# Changing a nanobody against a Stenotrophomonas DUF551 protein

The target, a DUF551 domain-containing protein from Stenotrophomonas: MSKESIEQRARELLAECARKIGQPEYAYHVGCGGDLDLEDQALIETLMVALTPQWQPIESAPKGQEVLVWRTDQGVFIAMIATPDMVMSESDIEECCLPEDFEEWYCEAWGWLEDDLRPTRWMPKPAEPEAV

The starting binder, a nanobody (VHH) of 118 residues: QVQLQESGGGLVQAGGSLRLSCAASGTTFGIFRMGWYRQAPGKERELVAGINKDGETGYADSVKSRFTISRDNAKNTVYLQMNSLKPEDTAVYYCAAKPKHIPGLTYWGQGTQVTVSS

The site combines helix, strand and loop. Its acidic residues include target Asp73, Glu108, Glu114 and Asp116, and its nonpolar ones include Met88, Leu98, Phe102, Trp110, Trp112 and Leu117.

All structures and binding outcomes here come from computation, not measurement. Numbering runs sequentially along each chain, without an antibody scheme. Each mutant changes the binder and is made from, and compared with, the current lead, the best design so far.

## 1. p.Gly50Tyr + p.Glu56Ile

Both positions lie in CDR2. The starting binder cannot be placed reliably on the target, so neither has known contacts. For this mutant, predicted affinity rises, and it becomes the current lead.

Tyr50 hydrogen-bonds to target Asp73 and Gln74 and lies against Gln74, Trp110 and Leu117. Ile56 also meets Trp110. Together they plausibly supply nonpolar surface to cover that ring.

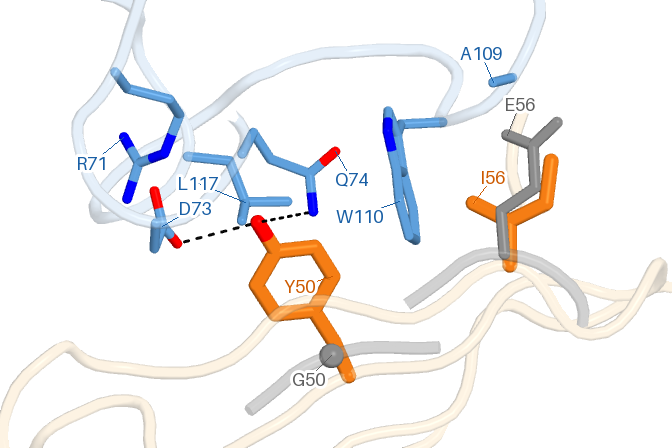
Binder p.Gly50Tyr + p.Glu56Ile near target Asp73, Gln74, Trp110 and Leu117, with old side chains gray, new ones orange and target residues blue. Only one of the repeated predictions is pictured each time, with dashes for its possible hydrogen bonds; a bond that most other predictions lack is treated as absent in the text.

## 2. p.Asn52Asp + p.Ile56Arg

In CDR2, Asn52 hydrogen-bonds to the backbone of target Ala109, and both it and Ile56 rest against Trp110. Following these changes, the complex shows impaired binding in the model.

The binder no longer has a dependable placement. Charges beside a tryptophan may be costly to bury, though either change could be responsible.

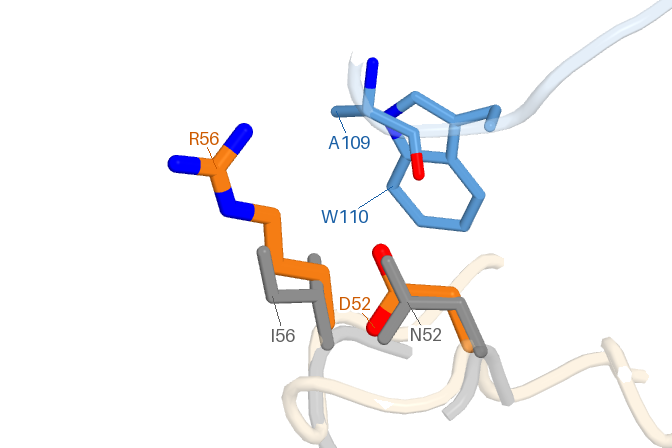
Binder p.Asn52Asp + p.Ile56Arg with target Ala109 and Trp110.

## 3. p.Pro103Trp + p.Gly104His

In CDR3, Pro103 nestles among target Met88, Leu98, Phe102 and Trp112, while the Gly104 backbone hydrogen-bonds to Glu114. This mutant is predicted to underperform the current lead by a wide margin.

Its position on the target becomes uncertain. The larger side chains may crowd the site, or the loop may lose a shape that proline and glycine support.

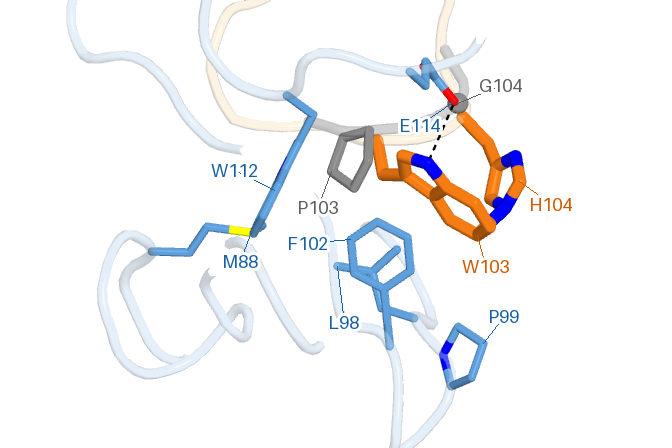
Binder p.Pro103Trp + p.Gly104His with target Met88, Leu98, Phe102, Trp112 and Glu114.

## 4. p.Phe32Asn

Phe32, in CDR1, has no lasting contact with the target. Modelling this change suggests much better binding, and the current lead now carries Asn32 along with Tyr50 and Ile56.

Asn32 hydrogen-bonds to the backbone of target Ala109. Elsewhere, binder Arg33 gains a salt bridge to target Asp116, binder His101 bonds to the target's Val87 backbone, and binder Ile102 reaches target Asp92. A small, well-placed amide seems to help the whole interface settle.

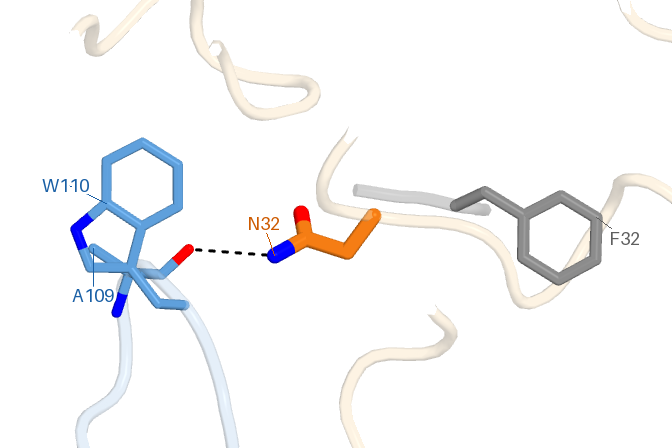
Binder p.Phe32Asn with target Ala109 and Trp110.

## 5. p.Asn32Tyr

Here tyrosine replaces the amide that bonds to target Ala109. The computed verdict is strongly destabilizing for binding.

Like phenylalanine, Tyr32 finds no consistent partner. The contacts gained with Asn32 disappear, and binder Arg33 turns to the backbone of target Trp110 and Trp112. An aromatic ring probably cannot reproduce the short amide's geometry, even with a hydroxyl.

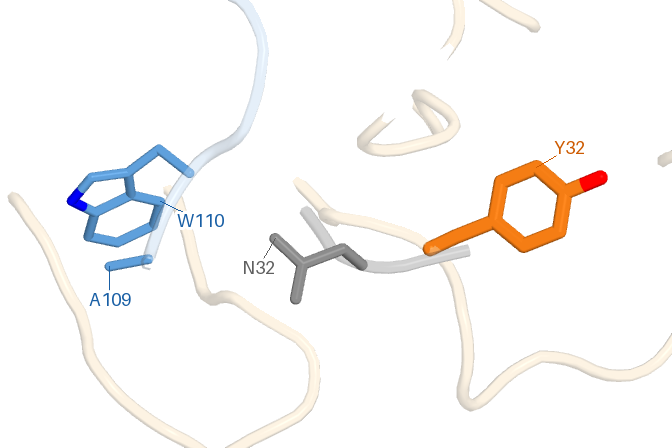
Binder p.Asn32Tyr with target Ala109 and Trp110.

## 6. p.Asn32Asp

Aspartate keeps the shape of Asn32, the partner of target Ala109, but adds a negative charge. With this change, the complex is expected to be far less stable.

Asp32 only grazes Ala109. Binder Lys98 gains packing against target Glu114, but the contacts that arrived with Asn32 are again lost. Asparagine probably donates its hydrogen bond to a backbone carbonyl, which charged aspartate cannot do.

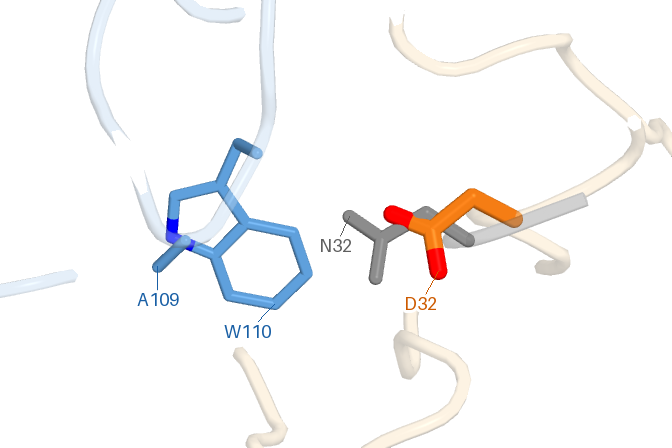
Binder p.Asn32Asp with target Ala109 and Trp110.

## 7. p.Pro103Glu

This time Pro103 changes alone, within the cluster of target Met88, Leu98, Phe102 and Trp112. Predicted affinity falls sharply.

No reliable binding arrangement emerges. Glutamate likely suits these nonpolar neighbors poorly, and it also removes proline's restraint on the loop.

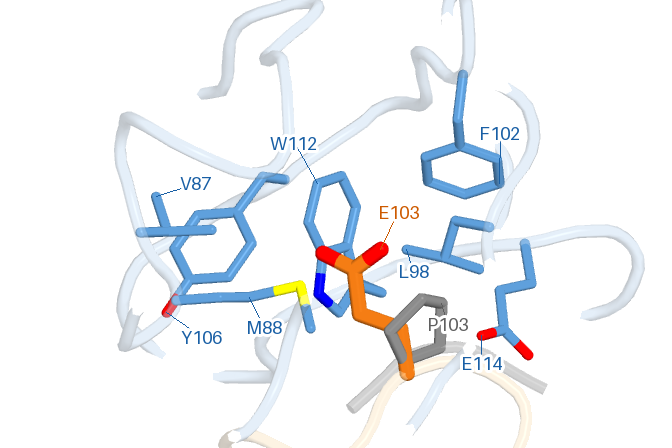
Binder p.Pro103Glu laid onto the earlier design's pose, with target Met88, Leu98, Phe102 and Trp112.

## 8. p.Tyr50Gly + p.Gly58Ala

Tyr50 bonds to target Asp73 and contacts Gln74, Trp110 and Leu117; Gly58, also in CDR2, just brushes Asp73 and Gln74. After these changes, the modelled complex shows weaker binding.

Gly50 keeps only a faint contact with Trp110, which Ala58 now touches. A methyl group may be too little to replace a ring, but the two effects cannot be separated.

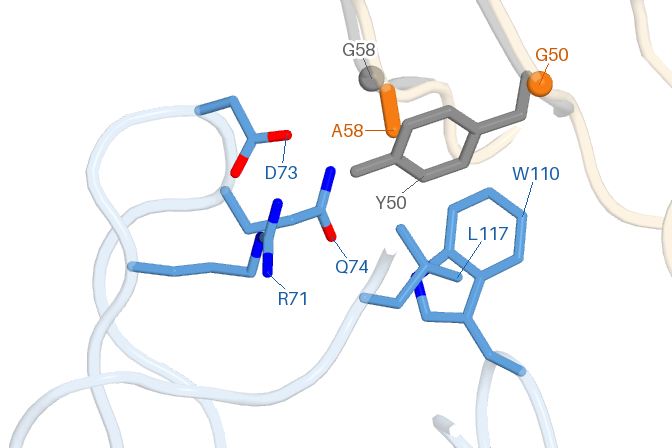
Binder p.Tyr50Gly + p.Gly58Ala with target Asp73, Gln74, Trp110 and Leu117.

## 9. p.Lys100Ile

CDR3's Lys100 forms a salt bridge with target Glu108, bonds to its backbone, lies against Gly111 and pairs backbone to backbone with Trp112. The isoleucine mutant is predicted to underperform the current lead.

Ile100 merely skims target Tyr106, Glu108, Gly111 and Trp112, and binder Ile102 leaves target Asp92. Lysine's reach and charge apparently help hold this stretch of loop down.

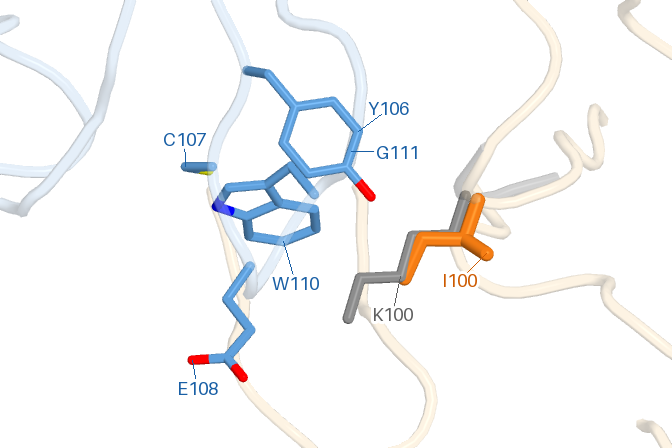
Binder p.Lys100Ile with target Tyr106, Glu108 and Gly111.

## 10. p.Lys98Leu

Binder Lys98, in CDR3, makes a salt bridge with target Glu114. The calculation suggests much poorer binding with leucine here.

The binder can no longer be positioned with confidence. Leucine cannot pair with a carboxylate, so the lost charge is the likely cause.

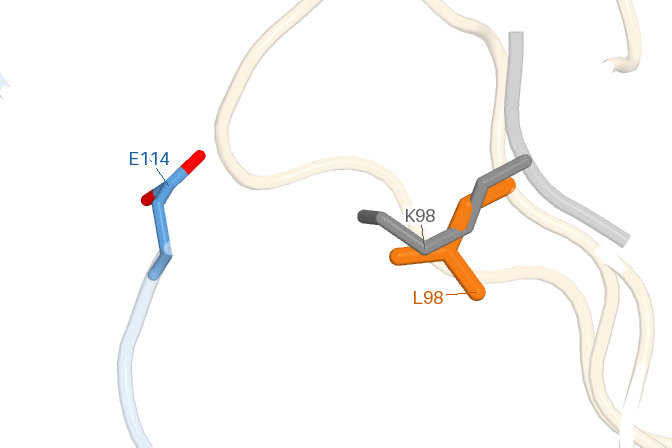
Binder p.Lys98Leu with target Glu114.

## 11. p.Tyr50Trp + p.Gly104Ala

Tyr50 bonds to target Asp73 and contacts Gln74, Trp110 and Leu117, while the Gly104 backbone bonds to Glu114. The pair is computed to be strongly destabilizing for binding.

Trp50 keeps only Trp110 and Leu117, and Ala104 retains the backbone bond. Binder Tyr59 and Asp61 gain bonds to target Asp73 and Thr72, respectively, but binder Arg33 loses its bridge to Asp116 and binder Thr57 its bond to Gln74. The larger ring may shift the binder, though alanine could also contribute.

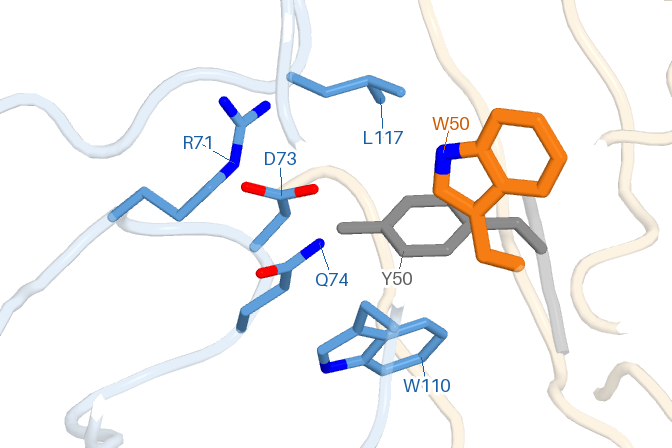
Binder p.Tyr50Trp with target Asp73, Gln74, Trp110 and Leu117.

## 12. p.Pro103Val

Valine is close in size to the proline held by target Met88, Leu98, Phe102 and Trp112. Should the binder acquire it, the complex is expected to be less stable.

Val103 keeps the last three neighbors but trades Met88 for Glu114. Binder His101 loses its bonds to target Val87 and Trp112, and binder Ile102 leaves Asp92. Valine does less predicted harm than glutamate, suggesting that compact, nonpolar character matters and that proline's ring adds loop shape.

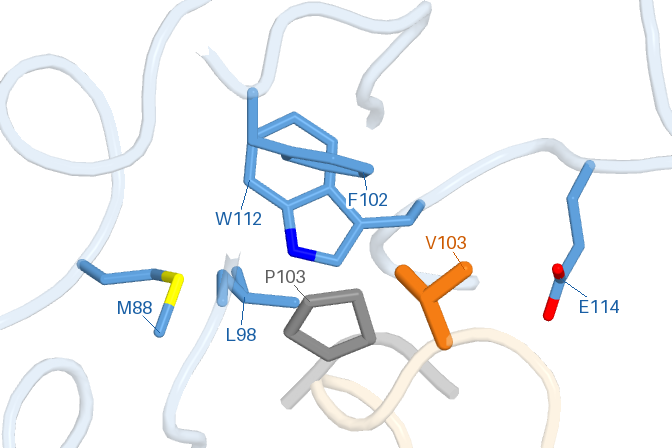
Binder p.Pro103Val with target Met88, Leu98, Phe102, Trp112 and Glu114.

## 13. p.His101Lys + p.Gly104Arg

In CDR3, His101 bonds to target Tyr106 and the Val87 backbone, and its own backbone bonds to Trp112. The Gly104 backbone bonds to Glu114. Predicted affinity rises, and both changes join the current lead.

Lys101 keeps only the Trp112 bond. Arg104 keeps the Glu114 bond and adds contact with target Phe102. That packing, or extra positive charge near an acidic surface, could explain the gain; neither change is tested alone.

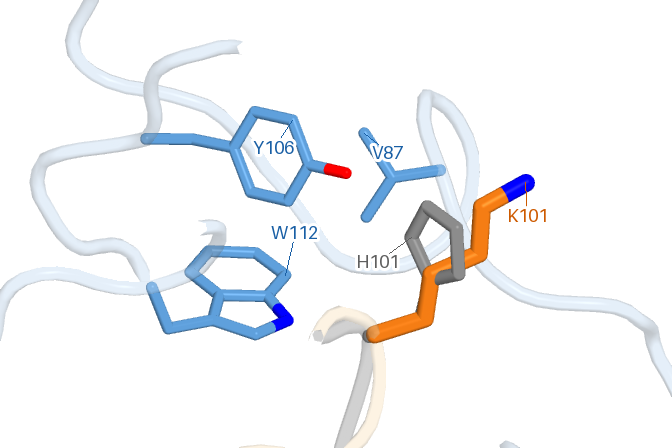
Binder p.His101Lys with target Val87, Tyr106 and Trp112.

## 14. p.Arg33Glu + p.Asn52Arg

CDR1's Arg33 bridges to target Asp116 and lies against Trp110 and Leu117. Asn52 bonds to the Ala109 backbone and touches Trp110. Following these changes, modelled binding is severely impaired.

The binder's placement becomes unreliable. Glu33 would presumably repel Asp116, and Arg52 may be too long for asparagine's place.

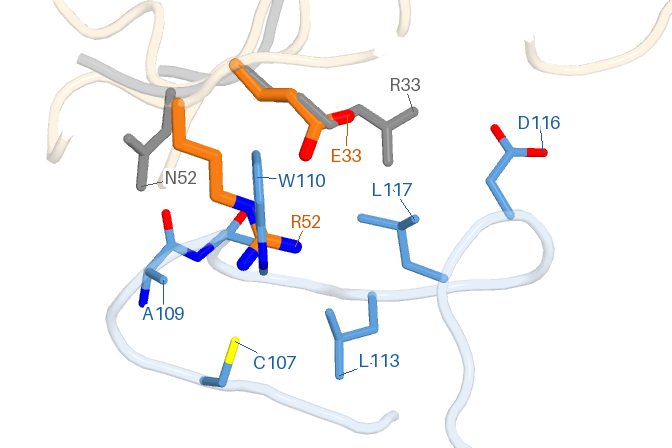
Binder p.Arg33Glu + p.Asn52Arg laid onto the earlier design's pose, with target Ala109, Trp110, Asp116 and Leu117.

## 15. p.Phe29Ser + p.Tyr50Gly

Phe29, in CDR1, has no persistent target contact, whereas Tyr50 engages target Asp73, Gln74, Trp110 and Leu117. This mutant roughly matches the current lead in predicted binding, and the lead is kept.

Ser29 finds no regular partner, Gly50 hardly reaches Trp110, and binder Thr57 loses target Gln74. However, binder Tyr59 now bonds to target Asp73, and binder Asp61 and Lys64 to Thr72. These bonds may compensate, so Tyr50 appears dispensable in some settings.

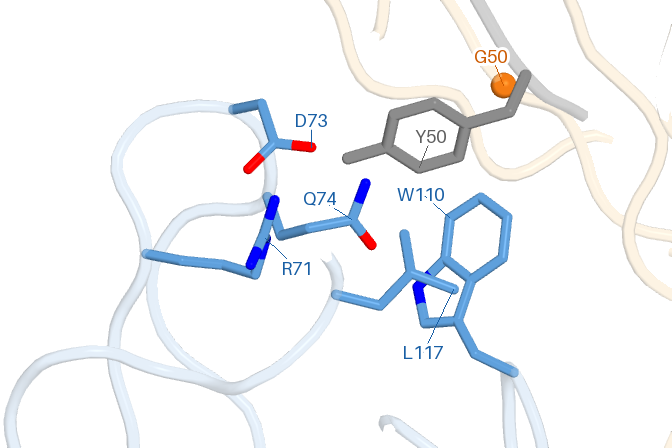
Binder p.Tyr50Gly in this double mutant, with target Asp73, Gln74, Trp110 and Leu117.

## 16. p.Tyr59Trp + p.Arg104Ser

CDR2's Tyr59 only brushes target Asp73. Arg104 rests on target Phe102 and bonds through its backbone to Glu114. Modelling suggests poorer binding for this pair.

Trp59 remains marginal. Ser104 adds a side-chain bond to Glu114 but loses Phe102. Arginine's packing or charge may be worth more than that bond, although Trp59 clouds the comparison.

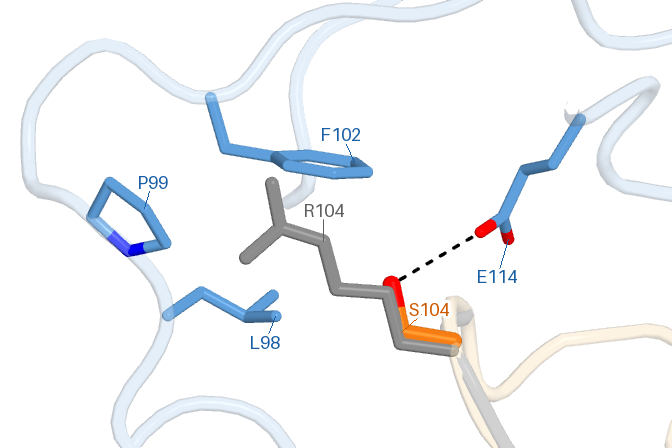
Binder p.Arg104Ser with target Leu98, Phe102 and Glu114.

## 17. p.Tyr50Gly + p.Arg104Gly

These changes remove Tyr50's ring from target Asp73, Gln74, Trp110 and Leu117, and Arg104's side chain from Phe102. The computed verdict is destabilizing for binding.

Gly104 keeps only its backbone bond to Glu114. Gly50 scarcely meets Trp110, and binder Tyr59 and Asp61 again bond to target Asp73 and Thr72. The contrast with mutant 15 hints that Arg104 matters, but the two also differ at position 29.

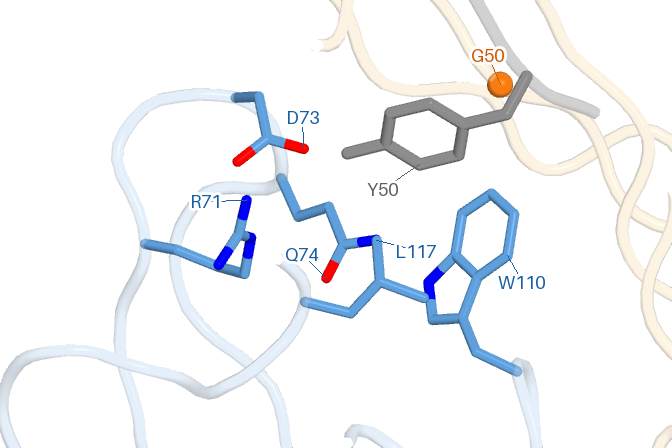
Binder p.Tyr50Gly, from the mutant with p.Arg104Gly, beside target Asp73, Gln74, Trp110 and Leu117.

## 18. p.Asn32Leu + p.Tyr50Met

Asn32 bonds to the backbone of target Ala109, and Tyr50 bonds to Asp73 and Gln74 while covering Trp110 and Leu117. With both replaced, the complex is expected to be less stable.

Leu32 holds no steady contact. Met50 touches only Gln74 and Trp110, and binder Thr57 loses its bond to Gln74. Neither new side chain can supply the old hydrogen bonds, which may explain the decline.

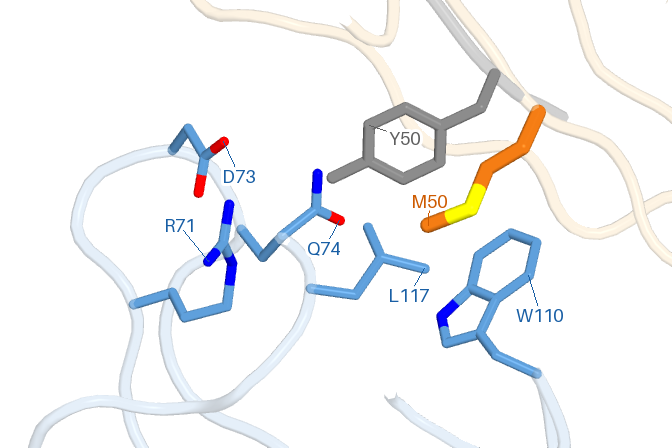
Binder p.Tyr50Met with target Asp73, Gln74, Trp110 and Leu117.

## What the target wants from a binder

The best design overall is mutant 13, carrying p.Phe32Asn + p.Gly50Tyr + p.Glu56Ile + p.His101Lys + p.Gly104Arg. It is predicted to bind far better than the start, with moderate confidence in its interface.

Its sequence: QVQLQESGGGLVQAGGSLRLSCAASGTTFGINRMGWYRQAPGKERELVAYINKDGITGYADSVKSRFTISRDNAKNTVYLQMNSLKPEDTAVYYCAAKPKKIPRLTYWGQGTQVTVSS

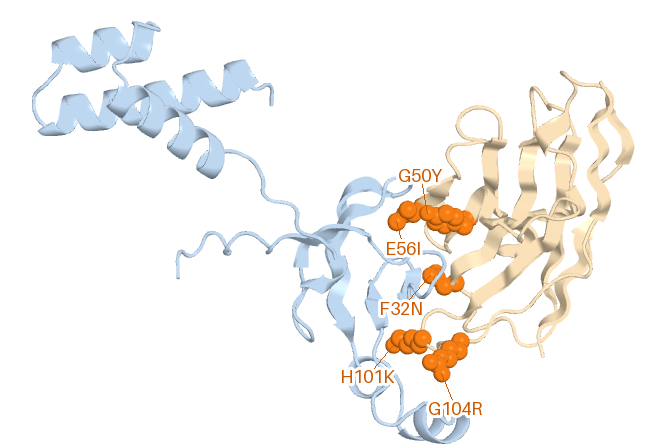
The whole final complex, with the target pale blue, the binder pale orange and side chains that differ from the start as orange spheres.

The predictions favor positive side chains facing the target's acids: binder Lys98 at Glu114, Lys100 at Glu108 and, with less direct evidence, Arg33 at Asp116, which framework Tyr37 also bonds to. They favor a small, neutral amide at binder position 32 for the target's Ala109 backbone, and proline at binder position 103 among target Met88, Leu98, Phe102 and Trp112. Single changes support the choices at 32, 98, 100 and 103.

Paired changes give softer support to binder Tyr50, Asn52 and Ile56 around target Trp110, though the loss of Tyr50 is tolerated in one mutant. They also favor binder Lys101 together with Arg104, whose side chain meets target Phe102.

The predictions argue against aromatic or acidic residues at binder position 32, glutamate or valine at 103, and nonpolar replacements for Lys98 and Lys100. More tentatively, they advise against charges at 52 and 56, an acid at 33 and tryptophan at 50 or 103.